# Editing a nanobody against FliW

The target is the flagellar assembly factor FliW from Mesoaciditogaceae.

Target sequence: MIFETKIGSYDIKEESIFKFAEGIPGFENLKRFAVLSRADTEPIKWFVSLEDKNVALPIIDPWLIFKDYSFTLNEEMLKRIENPKRENVLIFCVIDLHRPNVTVNLMAPIVINIEKGIGSQIIVEGTKYTSRHSVKV

Starting nanobody, numbered sequentially along the chain: QVQLVESGGGLVQAGGSLRLSCGASGTTFSFNVLGWYRQASGKQRELVASITIDGSTEYADSVKGRFTISRDNAKNTVYLQMNSLKPEDTAVYYCKAILLLRGVKLVYWGQGTQVTVSS

Co-folded model of the target and the binder:
């Protein structure tokens, strides 16, 4: 299906569309997102709303930058995404590319169950992570 | 979908024995940690016993020498052999499982099984 997004028009396949029943922080009314790749921005991916074409967030696999990144998905968090198998869990963090201070939101990972096509952005409490964790050059 | 289902609970007289089982479905991977927790009415859930994938065990002091945890990795099943049961062991017993995904702990819980020890 063709969608107009902030980063262009894409033929977005059903398996790339994820339902966020509670939206995400700051966009609680947006419930449907896609994860898109662009060759010119890899390894950065794009978390785009299918409901508001002005909403697209750059995201990254946080382990590409922070190899010791760790947290717990507790019972409540896993139930929100229907207790996925390990191999069906994808994790991304929002990256802020505004120079000179590139940062990653390690406090609020986006967690996706690819089998069920659902996700949630969670707050990892009890950790040292921040919403603006600096990326070292 | 990963599910944990406990069985083997029930009513038993003091001094008796029960064997709890917790089976997992929805994964082909062996859990990195399996454990049993219990919650008596009006109390917080507490660790009873845990076992790692390599067989290392931990027990609450109140159950050492009476309870034995074991696991069958091929069946994704954890067991709790409970001997010399006391009325103080009365609680809902919950199965807990942990899978590791890189630096993320995926924590799964069962719905619990009631154990009642009468005097």

All structures and outcomes here are computed predictions, and no binding has been measured.

## 1. L100->E and V104->R

In the binder's CDR3, L100 makes a backbone hydrogen bond to target R86, and V104 nestles among target W63, F71, L73 and I91. Do L100->E and V104->R compromise recognition of the target?

Yes, predicted recognition is severely compromised, and no reliable binding pose emerges. A charged arginine probably suits that hydrophobic patch poorly, though either edit could be responsible.

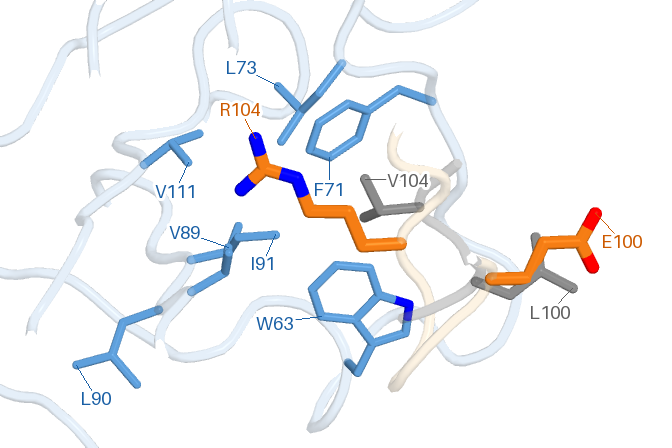
V104->R and L100->E on the parent's pose, with old side chains gray, new ones orange, and target residues, including W63, F71, L73 and I91, blue. In every panel, a dashed line is a polar contact in that particular model; the text counts only contacts that most of the models share.

## 2. G26->A and Y108->L

Binder G26 in CDR1 grazes target K85, while Y108 in CDR3 rests on target L78 and N83 and hydrogen-bonds to the P84 backbone. Do G26->A and Y108->L reduce the binder's affinity?

Yes, predicted affinity falls steeply, and the binder cannot be placed with confidence. Leucine lacks tyrosine's hydrogen-bonding hydroxyl, which may matter, but losing glycine could also strain CDR1.

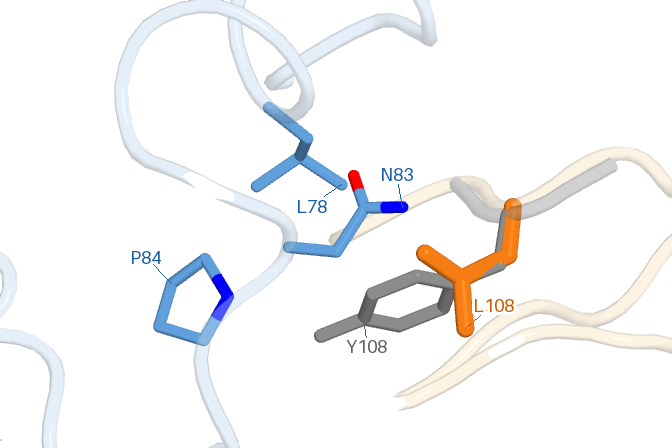
Y108->L on the parent's pose, beside target L78, N83 and P84.

## 3. F29->W and G103->V

Binder F29 in CDR1 leans on target R86, and G103 in CDR3 pairs backbone to backbone with target F71. Does the variant with F29->W and G103->V outperform the parent?

No, it is predicted to underperform badly, with no dependable pose. Valine may distort the backbone pairing, or the larger tryptophan may not fit.

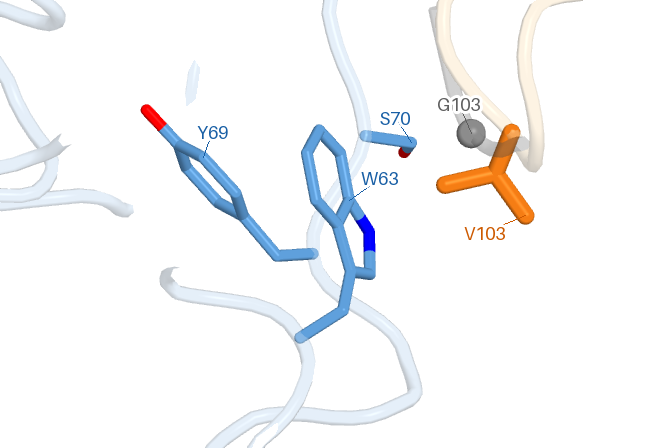
G103->V beside target W63, Y69 and S70.

## 4. L99->V

Binder L99 in CDR3 only brushes target R86. Does L99->V compromise recognition?

No, predicted recognition improves, and this variant becomes the parent. V99 packs against target R86, while binder F29 gains contact with target K85 and binder L106 loses its contact with R86. The shorter, branched side chain seems to fit better beside the arginine.

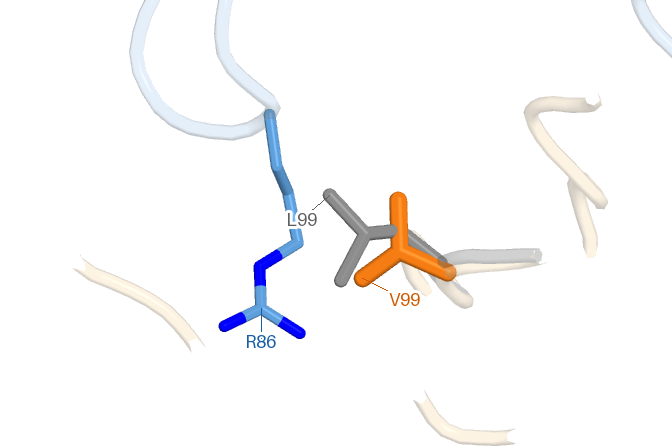
L99->V beside target R86.

## 5. L101->E and V104->T

In CDR3, binder L101 lies against target R86 and V89, and binder V104 fills the patch around target F71. Do L101->E and V104->T reduce affinity?

Yes, modelled affinity drops sharply, and the binder's placement becomes uncertain. Both edits put polar groups against hydrophobic surface, which is the likely cost.

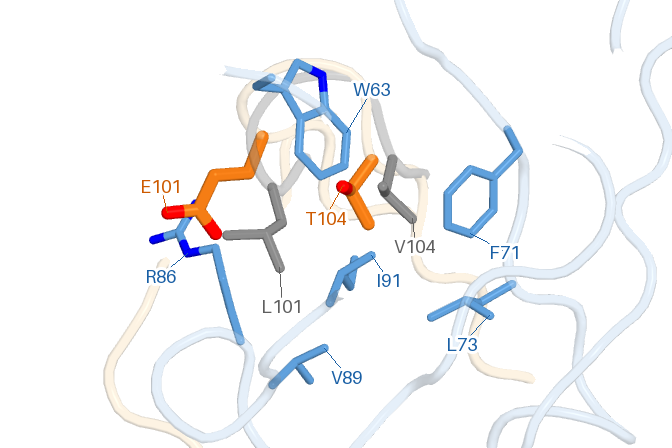
V104->T and L101->E on the parent's pose, with target W63, F71, L73, R86, V89 and I91.

## 6. V107->T

Binder V107 in CDR3 shares a backbone hydrogen bond with target L73. Is it correct to say that the V107->T variant outperforms the parent?

No, it is predicted to fall far short. T107 is about the same size as valine and keeps the backbone bond, so the contacts do not explain the loss.

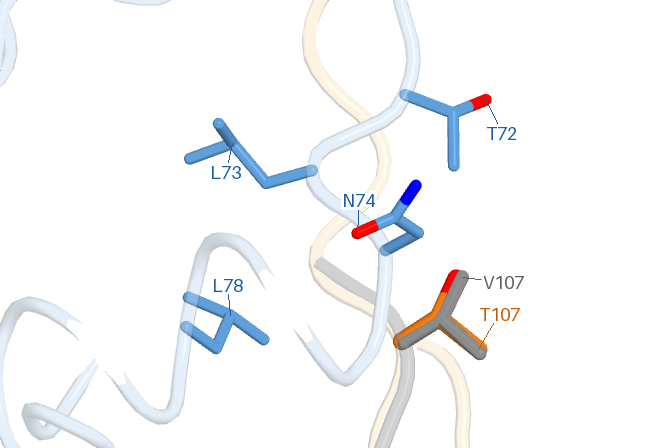
V107->T beside target T72, L73, N74 and L78.

## 7. V99->D and L106->I

In CDR3, binder V99 touches target R86, and binder L106 sits on target L73 and L78. Do V99->D and L106->I compromise recognition?

Yes, predicted recognition weakens. D99 adds a salt bridge to target R86, I106 trades target L73 for R86, and binder F29 shifts from target K85 to E87. The new charge pair may not repay the lost hydrophobic packing, though the two edits cannot be separated here.

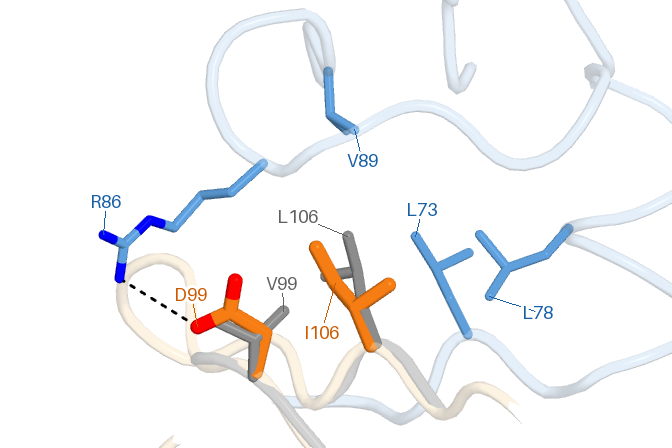
L106->I and V99->D with target L73, L78, R86 and V89.

## 8. T28->S and V107->E

Binder T28 in CDR1 skims target E87, and binder V107 pairs with the backbone of target L73. Do T28->S and V107->E reduce affinity?

No, predicted affinity increases, and both edits enter the parent. S28 remains marginal, while E107 keeps the backbone bond and adds packing on target T72. Binder framework residue R45 gains a salt bridge to target E75, and binder L106 regains target R86. These additions plausibly explain the gain, but neither edit is tested alone.

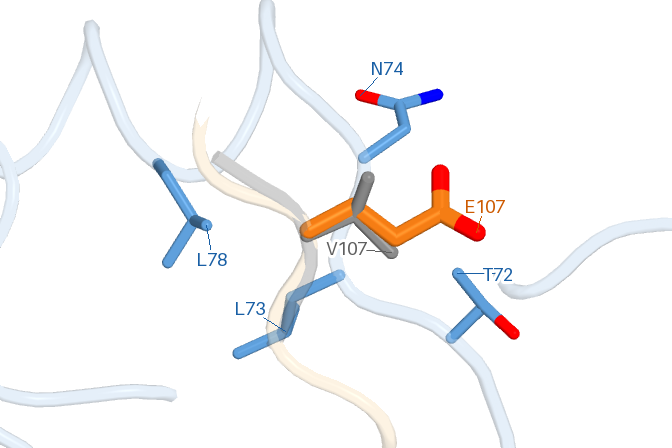
V107->E beside target T72, L73, N74 and L78.

## 9. L101->E

Binder L101 spans target R86 and V89. Does a variant with L101->E alone outperform the parent?

No, its predicted binding is far weaker. E101 forms a salt bridge with target R86 but leaves V89. Binder L100 loses its backbone bond to R86, while binder V2 adds one to target N83. Leucine's hydrophobic packing appears to be worth more than the charge pair.

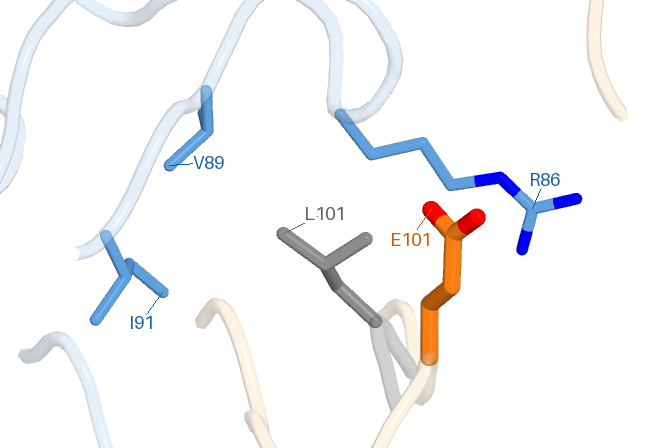
L101->E beside target R86, V89 and I91.

## 10. L101->Q and R102->Y

Binder L101 contacts target R86 and V89, and its neighbor R102 forms a salt bridge with target D61 and lies against W63. Do L101->Q and R102->Y compromise recognition?

Yes, modelled recognition suffers greatly. Q101 keeps only target R86, while Y102 loses the salt bridge and scarcely reaches W63. The backbone bonds of binder L100 and V2 change as in variant 9. Losing either target V89 or D61 could account for the decline.

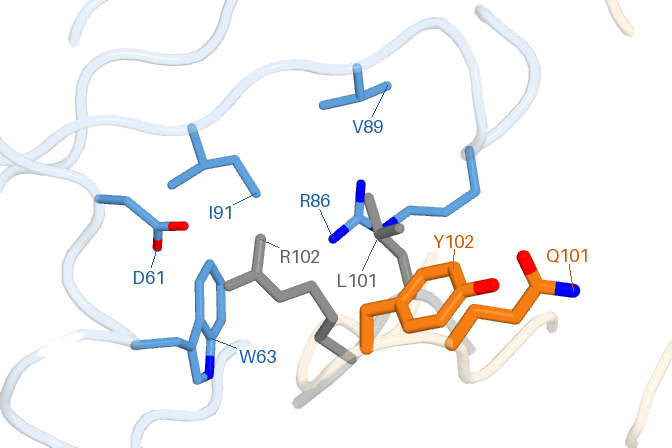
R102->Y and L101->Q with target D61, W63, R86, V89 and I91.

## 11. S28->N and L100->Q

Binder S28 lightly touches target E87, and binder L100 bonds to target R86 through its backbone. Do S28->N and L100->Q reduce affinity?

No, affinity is predicted to rise, and both edits are carried forward. N28 has no lasting target contact and Q100 keeps the same backbone bond, so the contacts leave the gain unexplained.

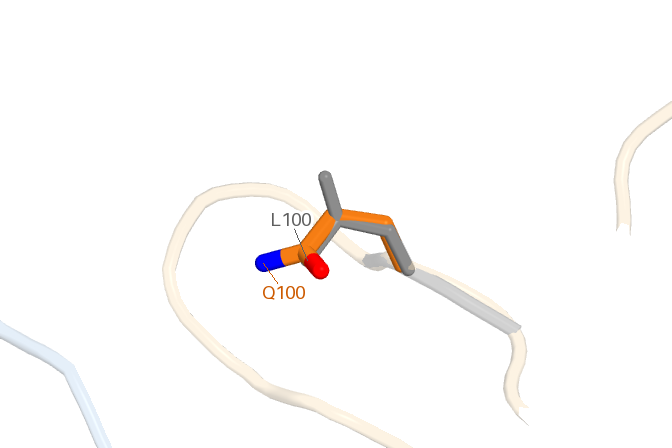
L100->Q, with no target residue near enough to draw.

## 12. N28->S and L101->E

Binder N28 has no stable hold on the target, whereas binder L101 rests on target R86 and V89. Does the variant with N28->S and L101->E outperform the parent?

No, it is predicted to do much worse. S28 makes no steady contact, E101 keeps only target R86, and binder R102 loses target D61 and W63. Given variant 9, the glutamate is the likelier cause.

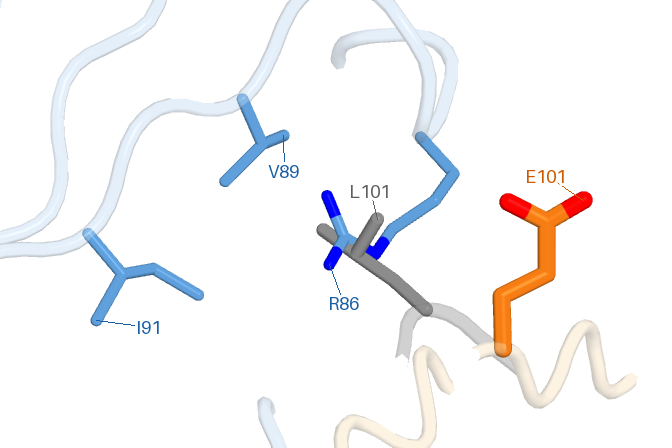
L101->E with target R86, V89 and I91.

## 13. V99->L and L101->E

Binder V99 and L101 both press on target R86, and L101 also reaches target V89. Do V99->L and L101->E compromise recognition?

Yes, predicted recognition is much poorer. L99 only grazes R86, and E101 loses V89. Both edits probably contribute, since variants 4 and 9 favor valine at 99 and leucine at 101.

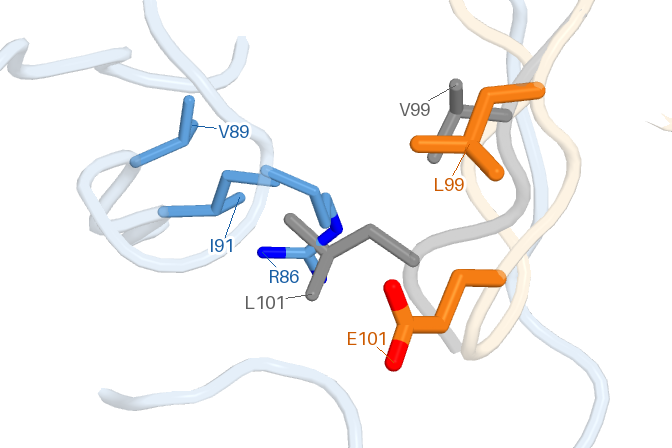
L101->E and V99->L with target R86, V89 and I91.

## 14. Q100->I and L101->E

Binder Q100 makes a backbone bond to target R86, and binder L101 covers target R86 and V89. Do Q100->I and L101->E reduce affinity?

Yes, computed affinity decreases greatly. I100 loses the bond, and E101 exchanges V89 for a salt bridge to R86. Binder Q1, V104 and L106 lose target N83, I91 and L73, respectively, which suggests a wider loosening that the salt bridge cannot offset.

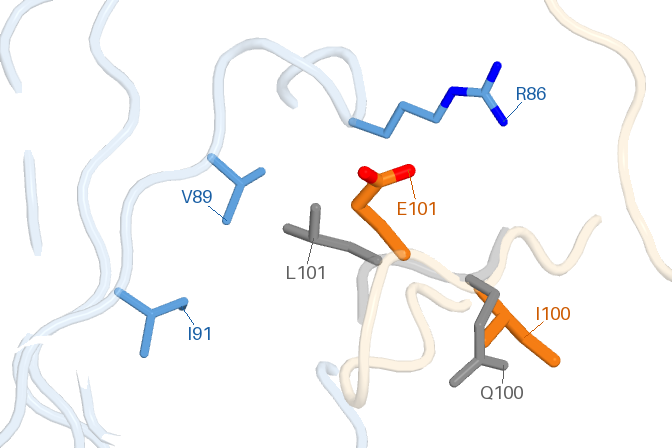
L101->E and Q100->I with target R86, V89 and I91.

## 15. F31->L and L101->E

Binder F31 in CDR1 has no consistent target contact, while binder L101 meets target R86 and V89. Does the variant with F31->L and L101->E outperform the parent?

No, it trails far behind in predicted binding. L31 stays uninvolved, and E101 gains a backbone bond to target R86 but loses V89. Binder R102 adds a backbone bond to target W63, and binder Y108 loses target N83. The missing V89 contact is again a likely cause.

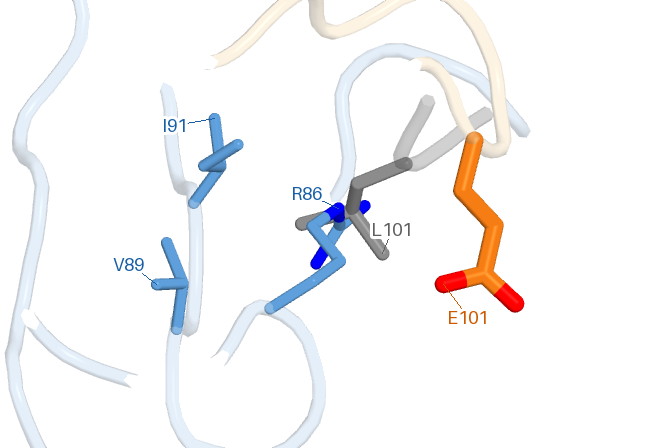
L101->E near target R86, V89 and I91.

## 16. L101->E

In the parent carrying N28 and Q100, binder L101 still lies on target R86 and V89. Does L101->E alone compromise recognition here?

Yes, predicted recognition is heavily compromised. E101 holds only R86. Binder F29 gains target K85 and binder R102 adds a backbone bond to target W63, but binder Q1 and Y108 lose target N83, and binder R45 loses its salt bridge. Such secondary changes differ among the E101 variants, so the recurring loss of V89 is the more plausible explanation.

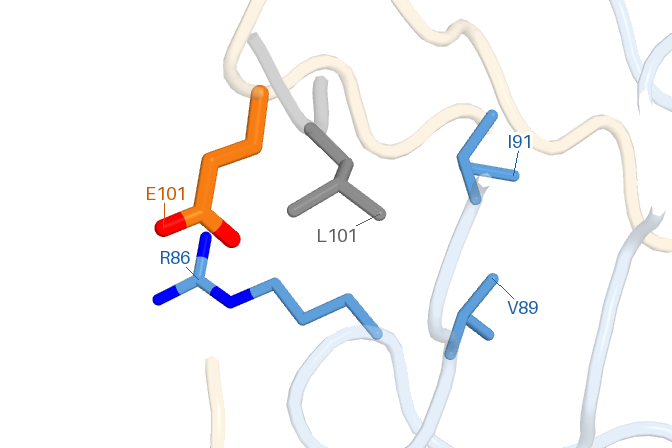
L101->E alongside target R86, V89 and I91.

## 17. Y108->R

Binder Y108 lies against target L78 and N83 and hydrogen-bonds to the P84 backbone. Does Y108->R reduce affinity?

Yes, predicted affinity is far lower. R108 keeps target L78 and the P84 bond but loses N83. At target E75, binder E107 gains a backbone bond while binder R45 loses its salt bridge. Together with variant 2, this suggests that the aromatic ring matters beyond its hydrogen bond.

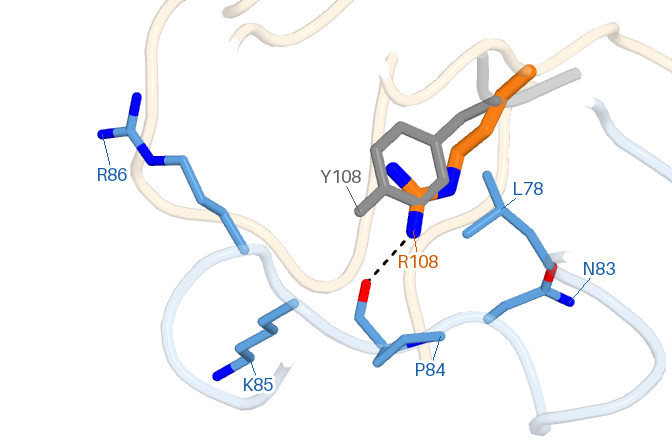
Y108->R with target L78, N83, P84, K85 and R86.

## Which design comes out ahead?

Variant 11 does, carrying T28->N, L99->V, L100->Q and V107->E relative to the start. It is predicted to bind far better than the starting nanobody, and its interface is modelled with confidence.

Final sequence: QVQLVESGGGLVQAGGSLRLSCGASGTNFSFNVLGWYRQASGKQRELVASITIDGSTEYADSVKGRFTISRDNAKNTVYLQMNSLKPEDTAVYYCKAIVQLRGVKLEYWGQGTQVTVSS

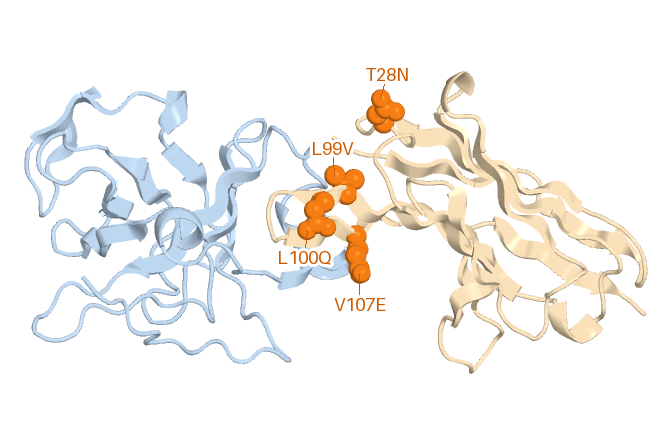
The whole final complex, with the target pale blue, the binder pale orange and the side chains that differ from the start as orange spheres.

## What does FliW want from a binder?

The predictions favor a CDR3 that runs along the target strand from F71 to L73, pairing with its backbone through binder positions 103, 105 and 107. Hydrophobic side chains accompany that pairing: binder V104 among target W63, F71, L73 and I91, binder L106 on target L73 and L78, and binder L101 on target V89 and R86. Single edits give the clearest support to leucine at 101, tyrosine at 108 and the compact valine at 99.

The favored design also has salt bridges from binder R102 to target D61 and from binder R45 to target E75. It accommodates glutamine at 100 and glutamate at 107, though each arrives with a second edit.

The predictions argue against glutamate at 101, even when it pairs with target R86, and against threonine at 107 or arginine at 108. Polar residues at 104 and replacements for G103 or R102 also look risky, but that evidence comes only from paired edits.